# Side-chain swaps in a minibinder against a Bacteroidales antitoxin

The target is the antitoxin component of a toxin-antitoxin system from Bacteroidales.

Target sequence: MANEEILTYLQDVLDAINDVQSCFTDFPDSFDLFERDMMRKCVVERKTEIMGEAINRIRKVEPTLEIPNARAIIDTRNRIIHSYDNVQPAFLWSLVRRHIPQLKKDITRIITDYEELYNREQRITPGN

Starting binder: MSFFDLFDSNSKFRSEIESLLKFFFTFSDNPKATDEFFSNLLEELRNADSWDDVKKIIKDAAKELDLDEADIDEFLNILNHLYKRAKSQ

Predicted starting complex, target first:
């Protein structure tokens, strides 16, 4: 069903968000340190590609689903795919500090809404 | 050396600033966030005489697109960091 497919992609986004945030649990609030941290930059880049791909797949299945704060992810993923230049560390830092927390709120809320719809449909169609 | 001496003379600094400006303003989802809006913003920044002028120009542009003040302040901190780094190199 389209709802099950969308839930899978939404969970992929949330998992990628959590992976990024786990890398920054004890990381100082310092762009200087992040700019020099090749490993964390690579994680953010890779997880952003995963997030952007999952969001694009959601948009293809359900074009009317509003995902606020998703545009920064999509734009960054497109830069990674099509760029002649490396994605700037300042992009990635702003993504981690500003955009990802807001996206997490939105994704979590949407997942909850879809899970409630799915559970209601299962109760209405018993024994199938 | 001023912010705009570096902007005009240092292609790496210019590229970082342009990319961040596009990213920051594209995020807004505002139909006013066009290529022309961005090009005009860059031209205003080229004519700025001080860091205070740069901050005012960016704050005014961001408010035109209805962006949050905390986001604007963090962006300005990143710009200041990039300026200081480029100046020391």
């Amino acid at each position: 069903m389209a709802n099950e497919e969308i839930l899978t992609y939404l969970q992929d986004v949330l998992d990628a968000i959590n992976d990024v945030q786990s890398c920054f649990t004890d990381f100082p609030d310092s762009f200087d340190l992040f700019e020099r941290d090749m490993m964390r930059k690579c994680v953010v880049e890779r997880k952003t590609e995963i997030m952007g791909e999952a969001i694009n797949r959601i948009r293809k299945v359900e074009p009317t689903l509003e995902i606020p704060n998703a545009r920064a992810i999509i734009d960054t993923r497109n830069r990674i795919i099509h760029s002649y230049d490396n994605v700037q560390p300042a992009f990635l830092w702003s993504l981690v500090r500003r955009h990802i927390p807001q996206l997490k709120k939105d994704i979590t809320r949407i997942i909850t809404d879809y899970e409630e719809l799915y559970n209601r449909e299962q109760r209405i169609t018993p024994g199938n | 050396m001023s912010f705009f001496d570096l902007f005009d003379s240092n292609s790496k600094f210019r590229s970082e600033i342009e990319s961040l400006l596009k990213f920051f303003f594209t995020f807004s989802d505002n139909p006013k966030a066009t290529d022309e809006f961005f090009s005009n913003l860059l031209e205003e920044l080229r004519n700025a005489d001080s860091w205070d002028d740069v901050k005012k120009i960016i704050k005014d542009a961001a408010k035109e697109l209805d962006l949050d003040e905390a986001d604007i302040d963090e962006f300005l901190n990143i710009l200041n960091h990039l300026y200081k780094r480029a100046k020391s190199q």

Every structure and outcome here is an in silico prediction, with binding judged from how a model rates the interface and nothing measured.

1. The first mutant is F23A, in binder helix 2, where the phenylalanine rests against target A72, F91, L95 and H99. The swap is predicted to diminish binding, and the starting design remains the incumbent. The model cannot place the alanine mutant on the target with confidence. A methyl group probably fills too little of this largely nonpolar patch to stand in for an aromatic ring.

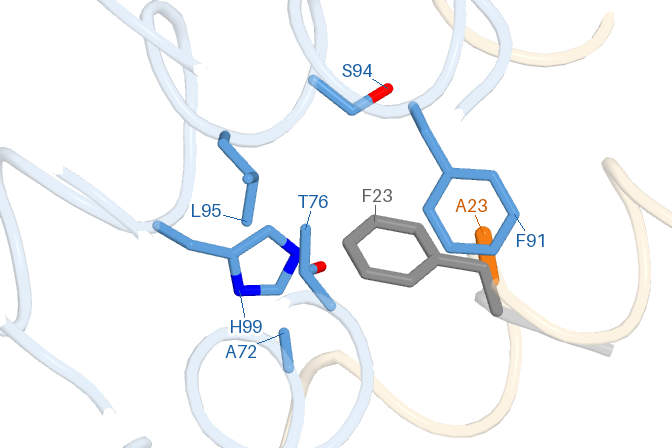
F23A is shown near target A72, F91, L95 and H99, with the old side chain gray, the new one orange and target residues blue. In every panel, a dashed line is a polar contact in that particular model; only those that persist from model to model count as bonds in the text.

2. L82R puts a long, positively charged side chain on binder helix 5, replacing a leucine that only grazes target A90. This mutant scores below the incumbent and is dropped. No reliable docked arrangement emerges, so there are no new contacts to interpret. One possibility is that the site is too nonpolar to accommodate a charge.

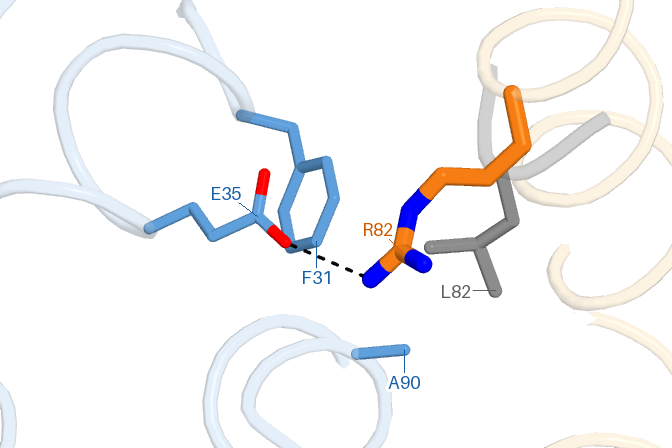
L82R is shown with target F31, E35 and A90.

3. E74R reverses the charge of a helix 5 glutamate that forms a salt bridge with target R97. The mutant is expected to be a weaker binder, so E74 stays. Its placement on the target is uncertain, but the likely cost is electrostatic: the swap removes an attraction and sets a positive charge opposite target R97 and R98.

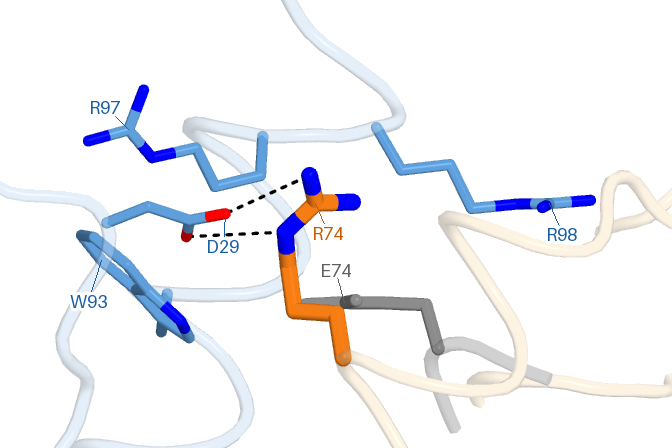
E74R appears alongside target D29, W93, R97 and R98.

4. L82Y replaces the leucine at the edge of target A90 with an aromatic ring bearing a hydroxyl. It is predicted to boost binding greatly and becomes the incumbent. Y82 lies against target F31 and V87 and hydrogen bonds to the backbone of target N86. Binder E16 also gains a hydrogen bond to N86, binder L20 trades target A90 for V87, and binder F23 loses target H99. Tyrosine seems to span a gap that leucine leaves open, offering both nonpolar surface and a partner for the backbone.

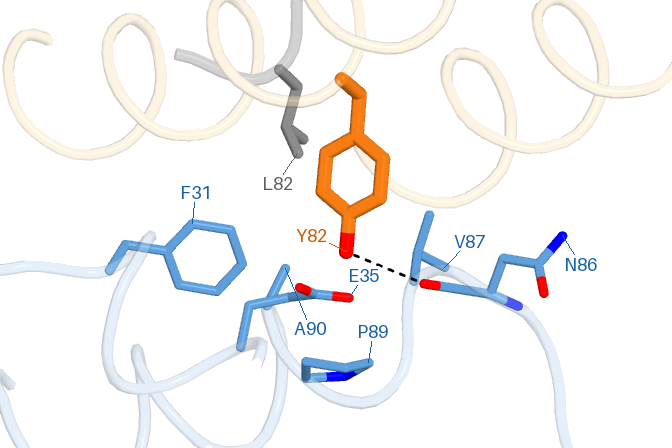
L82Y is shown among target F31, N86, V87 and A90.

5. F24E introduces an acid in helix 2, where the phenylalanine makes only light contact with target R98. The swap is predicted to impair binding and is not kept. E24 does form a salt bridge and a backbone hydrogen bond with R98, plus a hydrogen bond to target S94. Elsewhere some packing is gained, but binder E16 loses target N86 and V87, and binder L20 also loses V87. The new polar pairs may not repay those losses and the cost of stripping water from a charge.

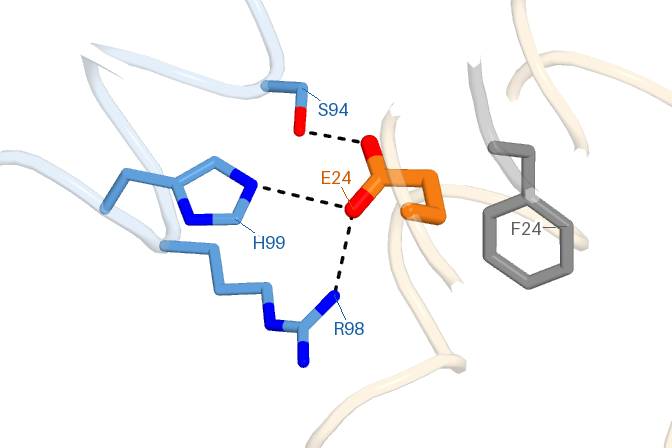
F24E is drawn with target S94, R98 and H99.

6. D29P changes a binder loop aspartate that leans on target R71 and forms a salt bridge with it. The mutant scores about level with the incumbent, which stays in place. P29 has no lasting contact with the target. The salt bridge therefore seems to contribute little, as is common for exposed ion pairs, although a stiffer loop could be offsetting its loss.

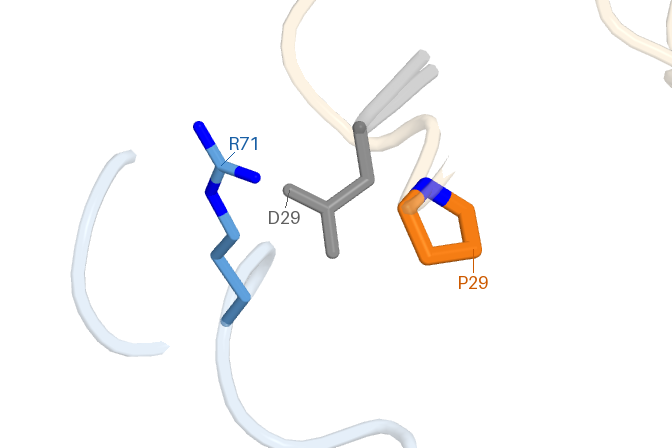
The binder's D29P swap is shown with target R71.

7. F27L trades an aromatic ring for a smaller, branched side chain in the same loop, where F27 sits against target A72 and H99. The mutant is predicted to bind more weakly, and F27 is retained. L27 still reaches both residues and adds target R71, but binder E16 and L20 lose their contacts around target N86 and V87. A flat ring may seat the binder better, even though leucine touches the same partners.

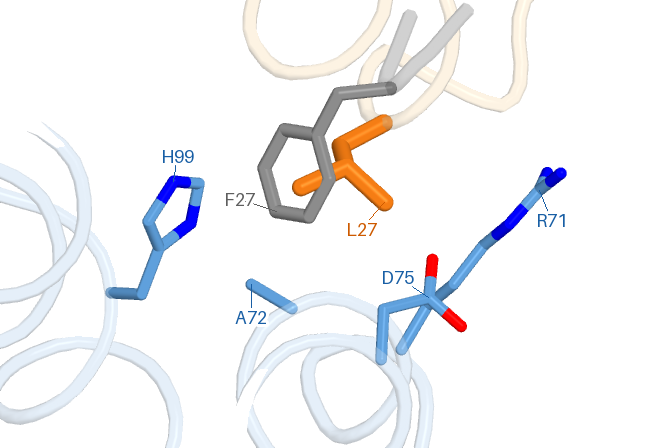
F27L appears with target R71, A72, D75 and H99.

8. Y82I replaces the helix 5 tyrosine that contacts target F31 and V87 and hydrogen bonds to the backbone of target N86. It scores below the incumbent, so the tyrosine stays. I82 keeps only V87, and the binder shifts, gaining some helix 2 packing while losing hydrogen bonds from its E16 to target N86 and from its T26 to target R71. Hydrophobicity alone appears insufficient here, though the swap does not separate the value of the ring from that of the hydroxyl.

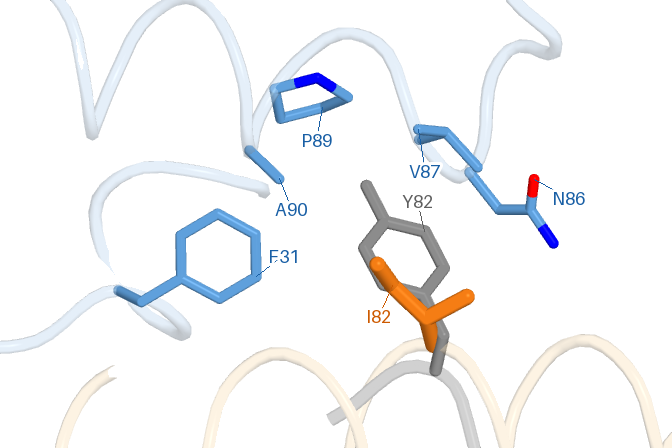
Y82I is drawn among target F31, N86, V87 and A90.

9. F23D places a short acid in helix 2, where the incumbent's phenylalanine now lies against target R79 and F91. The mutant is expected to be a far weaker binder and is discarded. The model finds no dependable way to dock it. Together with F23A, this suggests that the site needs nonpolar bulk, for which a possible charge pair with R79 is no substitute.

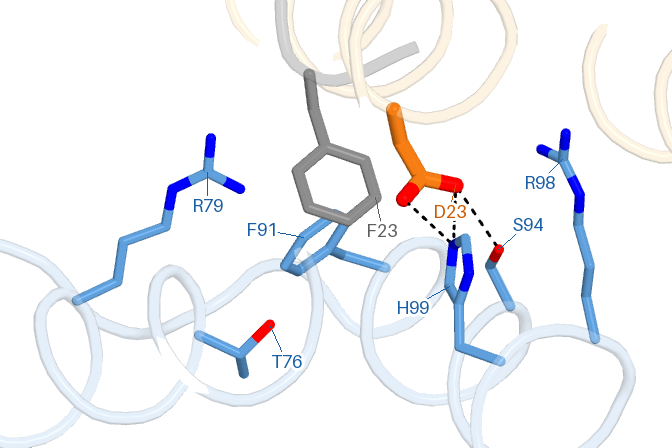
F23D is shown with target T76, R79, F91 and H99.

10. E74D shortens the helix 5 acid, which lies along target R97 and R98 and forms a salt bridge with R97. This swap is predicted to improve binding and joins L82Y in the incumbent. D74 keeps the salt bridge, although it sits near the like charge of target D29. Binder F23 gains target T76, and binder F27 gains target D75. The shorter side chain may let the binder settle more favorably while preserving the attraction that E74R removes.

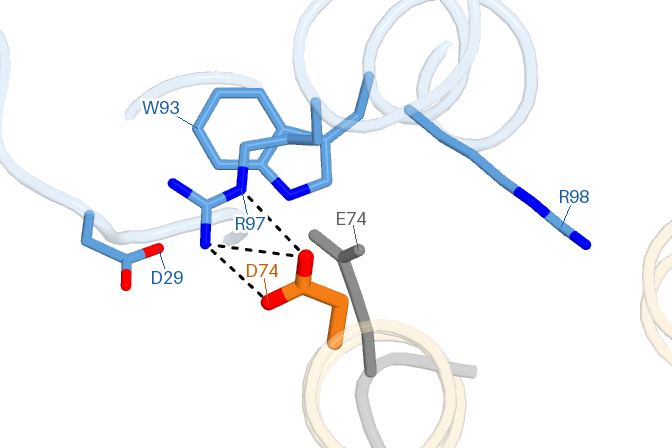
E74D is drawn beside target D29, W93, R97 and R98.

11. E44K reverses a charge on binder helix 3, at a position with no persistent target contact. The mutant is predicted to bind more tightly and becomes the incumbent. K44 makes no such contact either. Elsewhere, binder F13 meets target N86 and binder E16 moves against the like-charged target D85, while binder L20 and F23 lose target V87 and T76, respectively. These contacts do not clearly explain the gain, which could reflect overall charge or an effect on the binder's own fold.

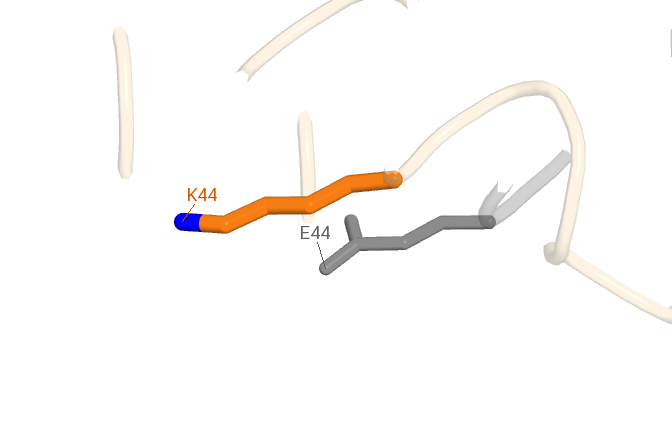
E44K is shown with no target residue close enough to draw.

12. F27Y adds a hydroxyl to the loop phenylalanine that rests on target A72 and H99. The swap is predicted to diminish binding and is set aside. Y27 keeps both partners, reaches target D75, and hydrogen bonds to target T76 and the backbone of A72. Meanwhile, binder F13 loses target N86 and binder E16 loses target D85. Making room for the hydroxyl may disturb the wider fit, and its hydrogen bonds may merely replace ones to water.

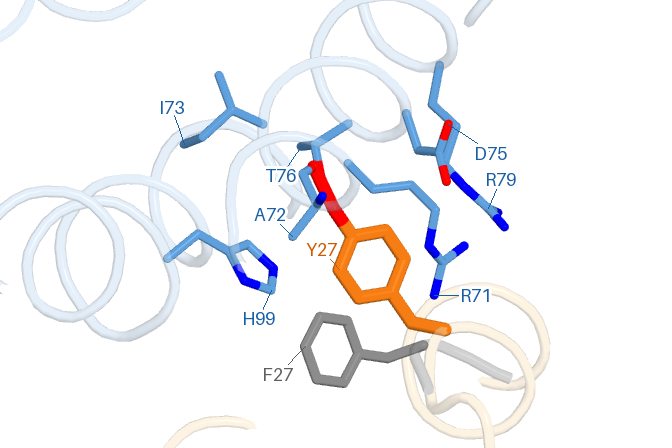
F27Y is shown near target A72, D75, T76 and H99, with the old binder laid onto the new pose.

13. I78V trims one carbon from a helix 5 isoleucine nestled against target F31, A90 and W93. Predicted binding is essentially unchanged, and the incumbent keeps I78. V78 holds F31 and A90 but no longer packs against W93, which instead forms a hydrogen bond with binder D74. A slightly smaller hydrophobic residue seems tolerable, perhaps because that bond compensates.

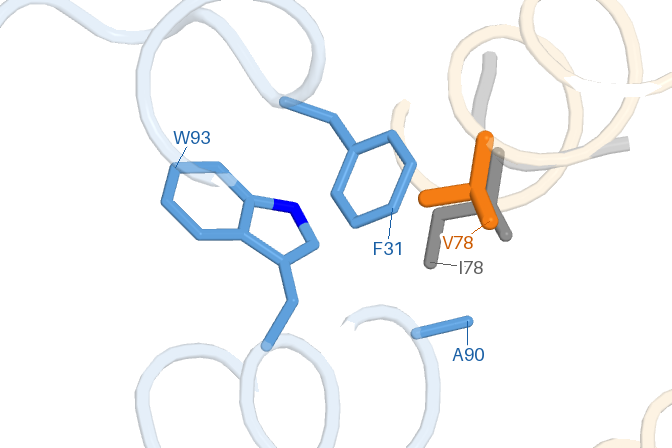
I78V appears with target F31, A90 and W93.

14. K22E reverses the charge of a helix 2 lysine that has no regular partner on the target. The mutant scores far below the incumbent and is dropped. E22 also lacks a partner. Binder H81 gains a hydrogen bond to target E35, while binder F13 and E16 lose target N86 and D85, respectively. The contacts do not account for so large a drop. The charge change is opposite to that of E44K, so an electrostatic cause is plausible but unproven.

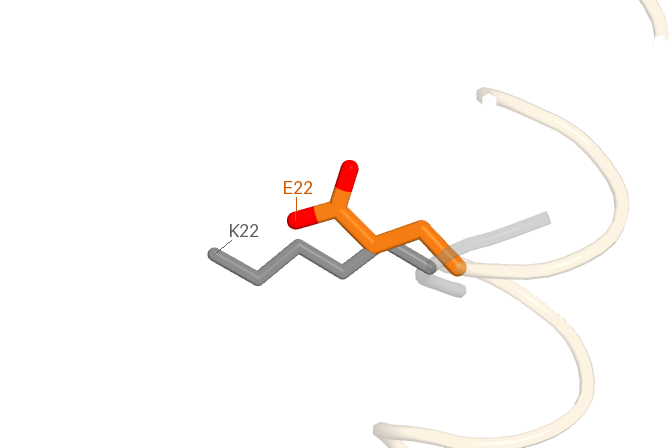
K22E is shown with no target residue within drawing range.

15. F27L is now made in a binder that also carries E74D/E44K, with F27 still against target A72 and H99. It is again predicted to impair binding, and the incumbent stands. This time L27 only brushes target R71, D75, T76 and H99, and binder F13 and E16 lose the same contacts as in the preceding mutant. Across the swaps at this position, an unsubstituted aromatic ring appears to fit best.

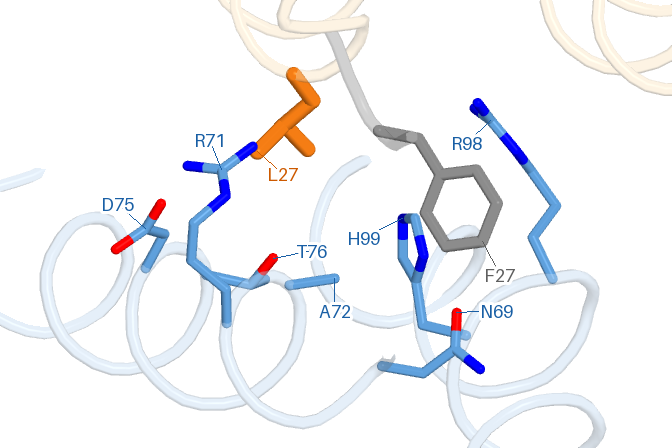
F27L is drawn near target R71, A72, D75, T76 and H99.

16. S15Q lengthens a polar side chain in helix 2, where the serine does not consistently touch the target. The mutant is expected to be a weaker binder and is not carried forward. Q15 finds no stable partner either. Binder L20 and H81 pick up packing with target V87 and D32, respectively, while binder F13 and E16 again lose their contacts with target N86 and D85. Any effect is probably indirect, and the contacts leave its cause unclear.

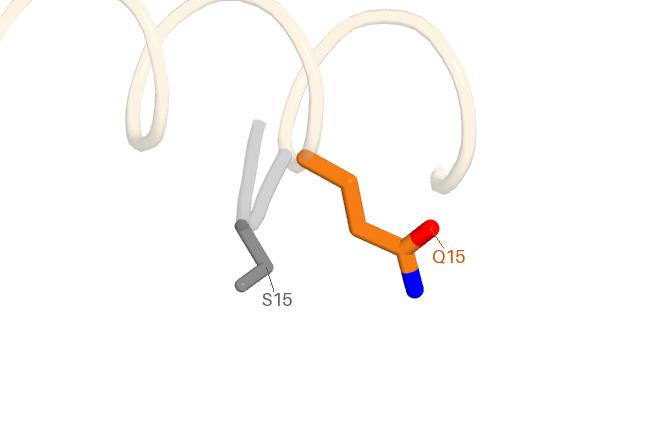
S15Q is shown without target residues, none being near enough to draw.

17. S28D adds an acid to the binder loop beside F27, replacing a serine with no sustained target contact. The mutant is predicted to bind much more weakly, so S28 stays. D28 just skims target P68, the binder shifts, and the same F13 and E16 contacts disappear. A second negative charge next to binder D29 might reshape the loop, but no direct contact explains the size of the loss.

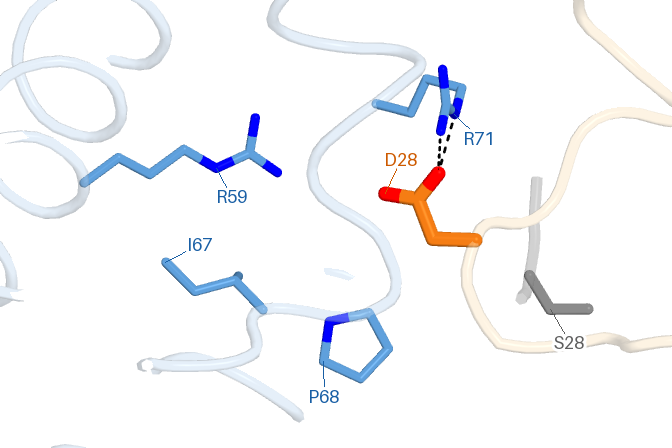
S28D is shown with target R59, I67, P68 and R71, with the old binder superimposed on the new pose.

The best design overall is E44K/E74D/L82Y. It is predicted to bind far more tightly than the starting binder, and its interface is modelled with confidence.

Final binder: MSFFDLFDSNSKFRSEIESLLKFFFTFSDNPKATDEFFSNLLEKLRNADSWDDVKKIIKDAAKELDLDEADIDDFLNILNHYYKRAKSQ

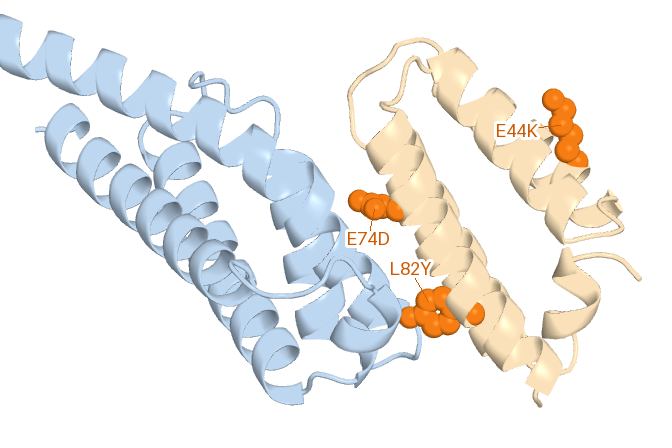
The whole final complex is shown with the target pale blue, the binder pale orange and the E44K/E74D/L82Y side chains as orange spheres.

For this target, the predictions favor a hydrophobic, aromatic-rich face built from binder helices 2 and 5 and the loop after helix 2. The largest gain comes from tyrosine at 82, which packs against target F31, V87 and A90 and hydrogen bonds to the backbone of target N86. Phenylalanine is the preferred residue among those tried at 23 and 27, which together cover target A72, F91 and H99, and at 24, beside target R98. Position 78 accepts isoleucine or valine.

Around that core, the predictions favor an acid at binder position 74 facing target R97, with aspartate ahead of glutamate. Binder D71, H81 and R85 pair with target R98, D32 and E35, respectively, and binder L20 lies against target A90 and F91, though no swap tests these positions. Away from the contacts, lysine is favored over glutamate at binder positions 22 and 44, for uncertain reasons.

The predictions argue against small or acidic residues at 23, arginine at 74 or 82, aliphatic residues at 82, leucine or tyrosine at 27, glutamine at 15, and new acids at 22, 24 or 28. Extra hydrogen bonds or salt bridges do not by themselves improve predicted binding, and appear most useful when they accompany good packing.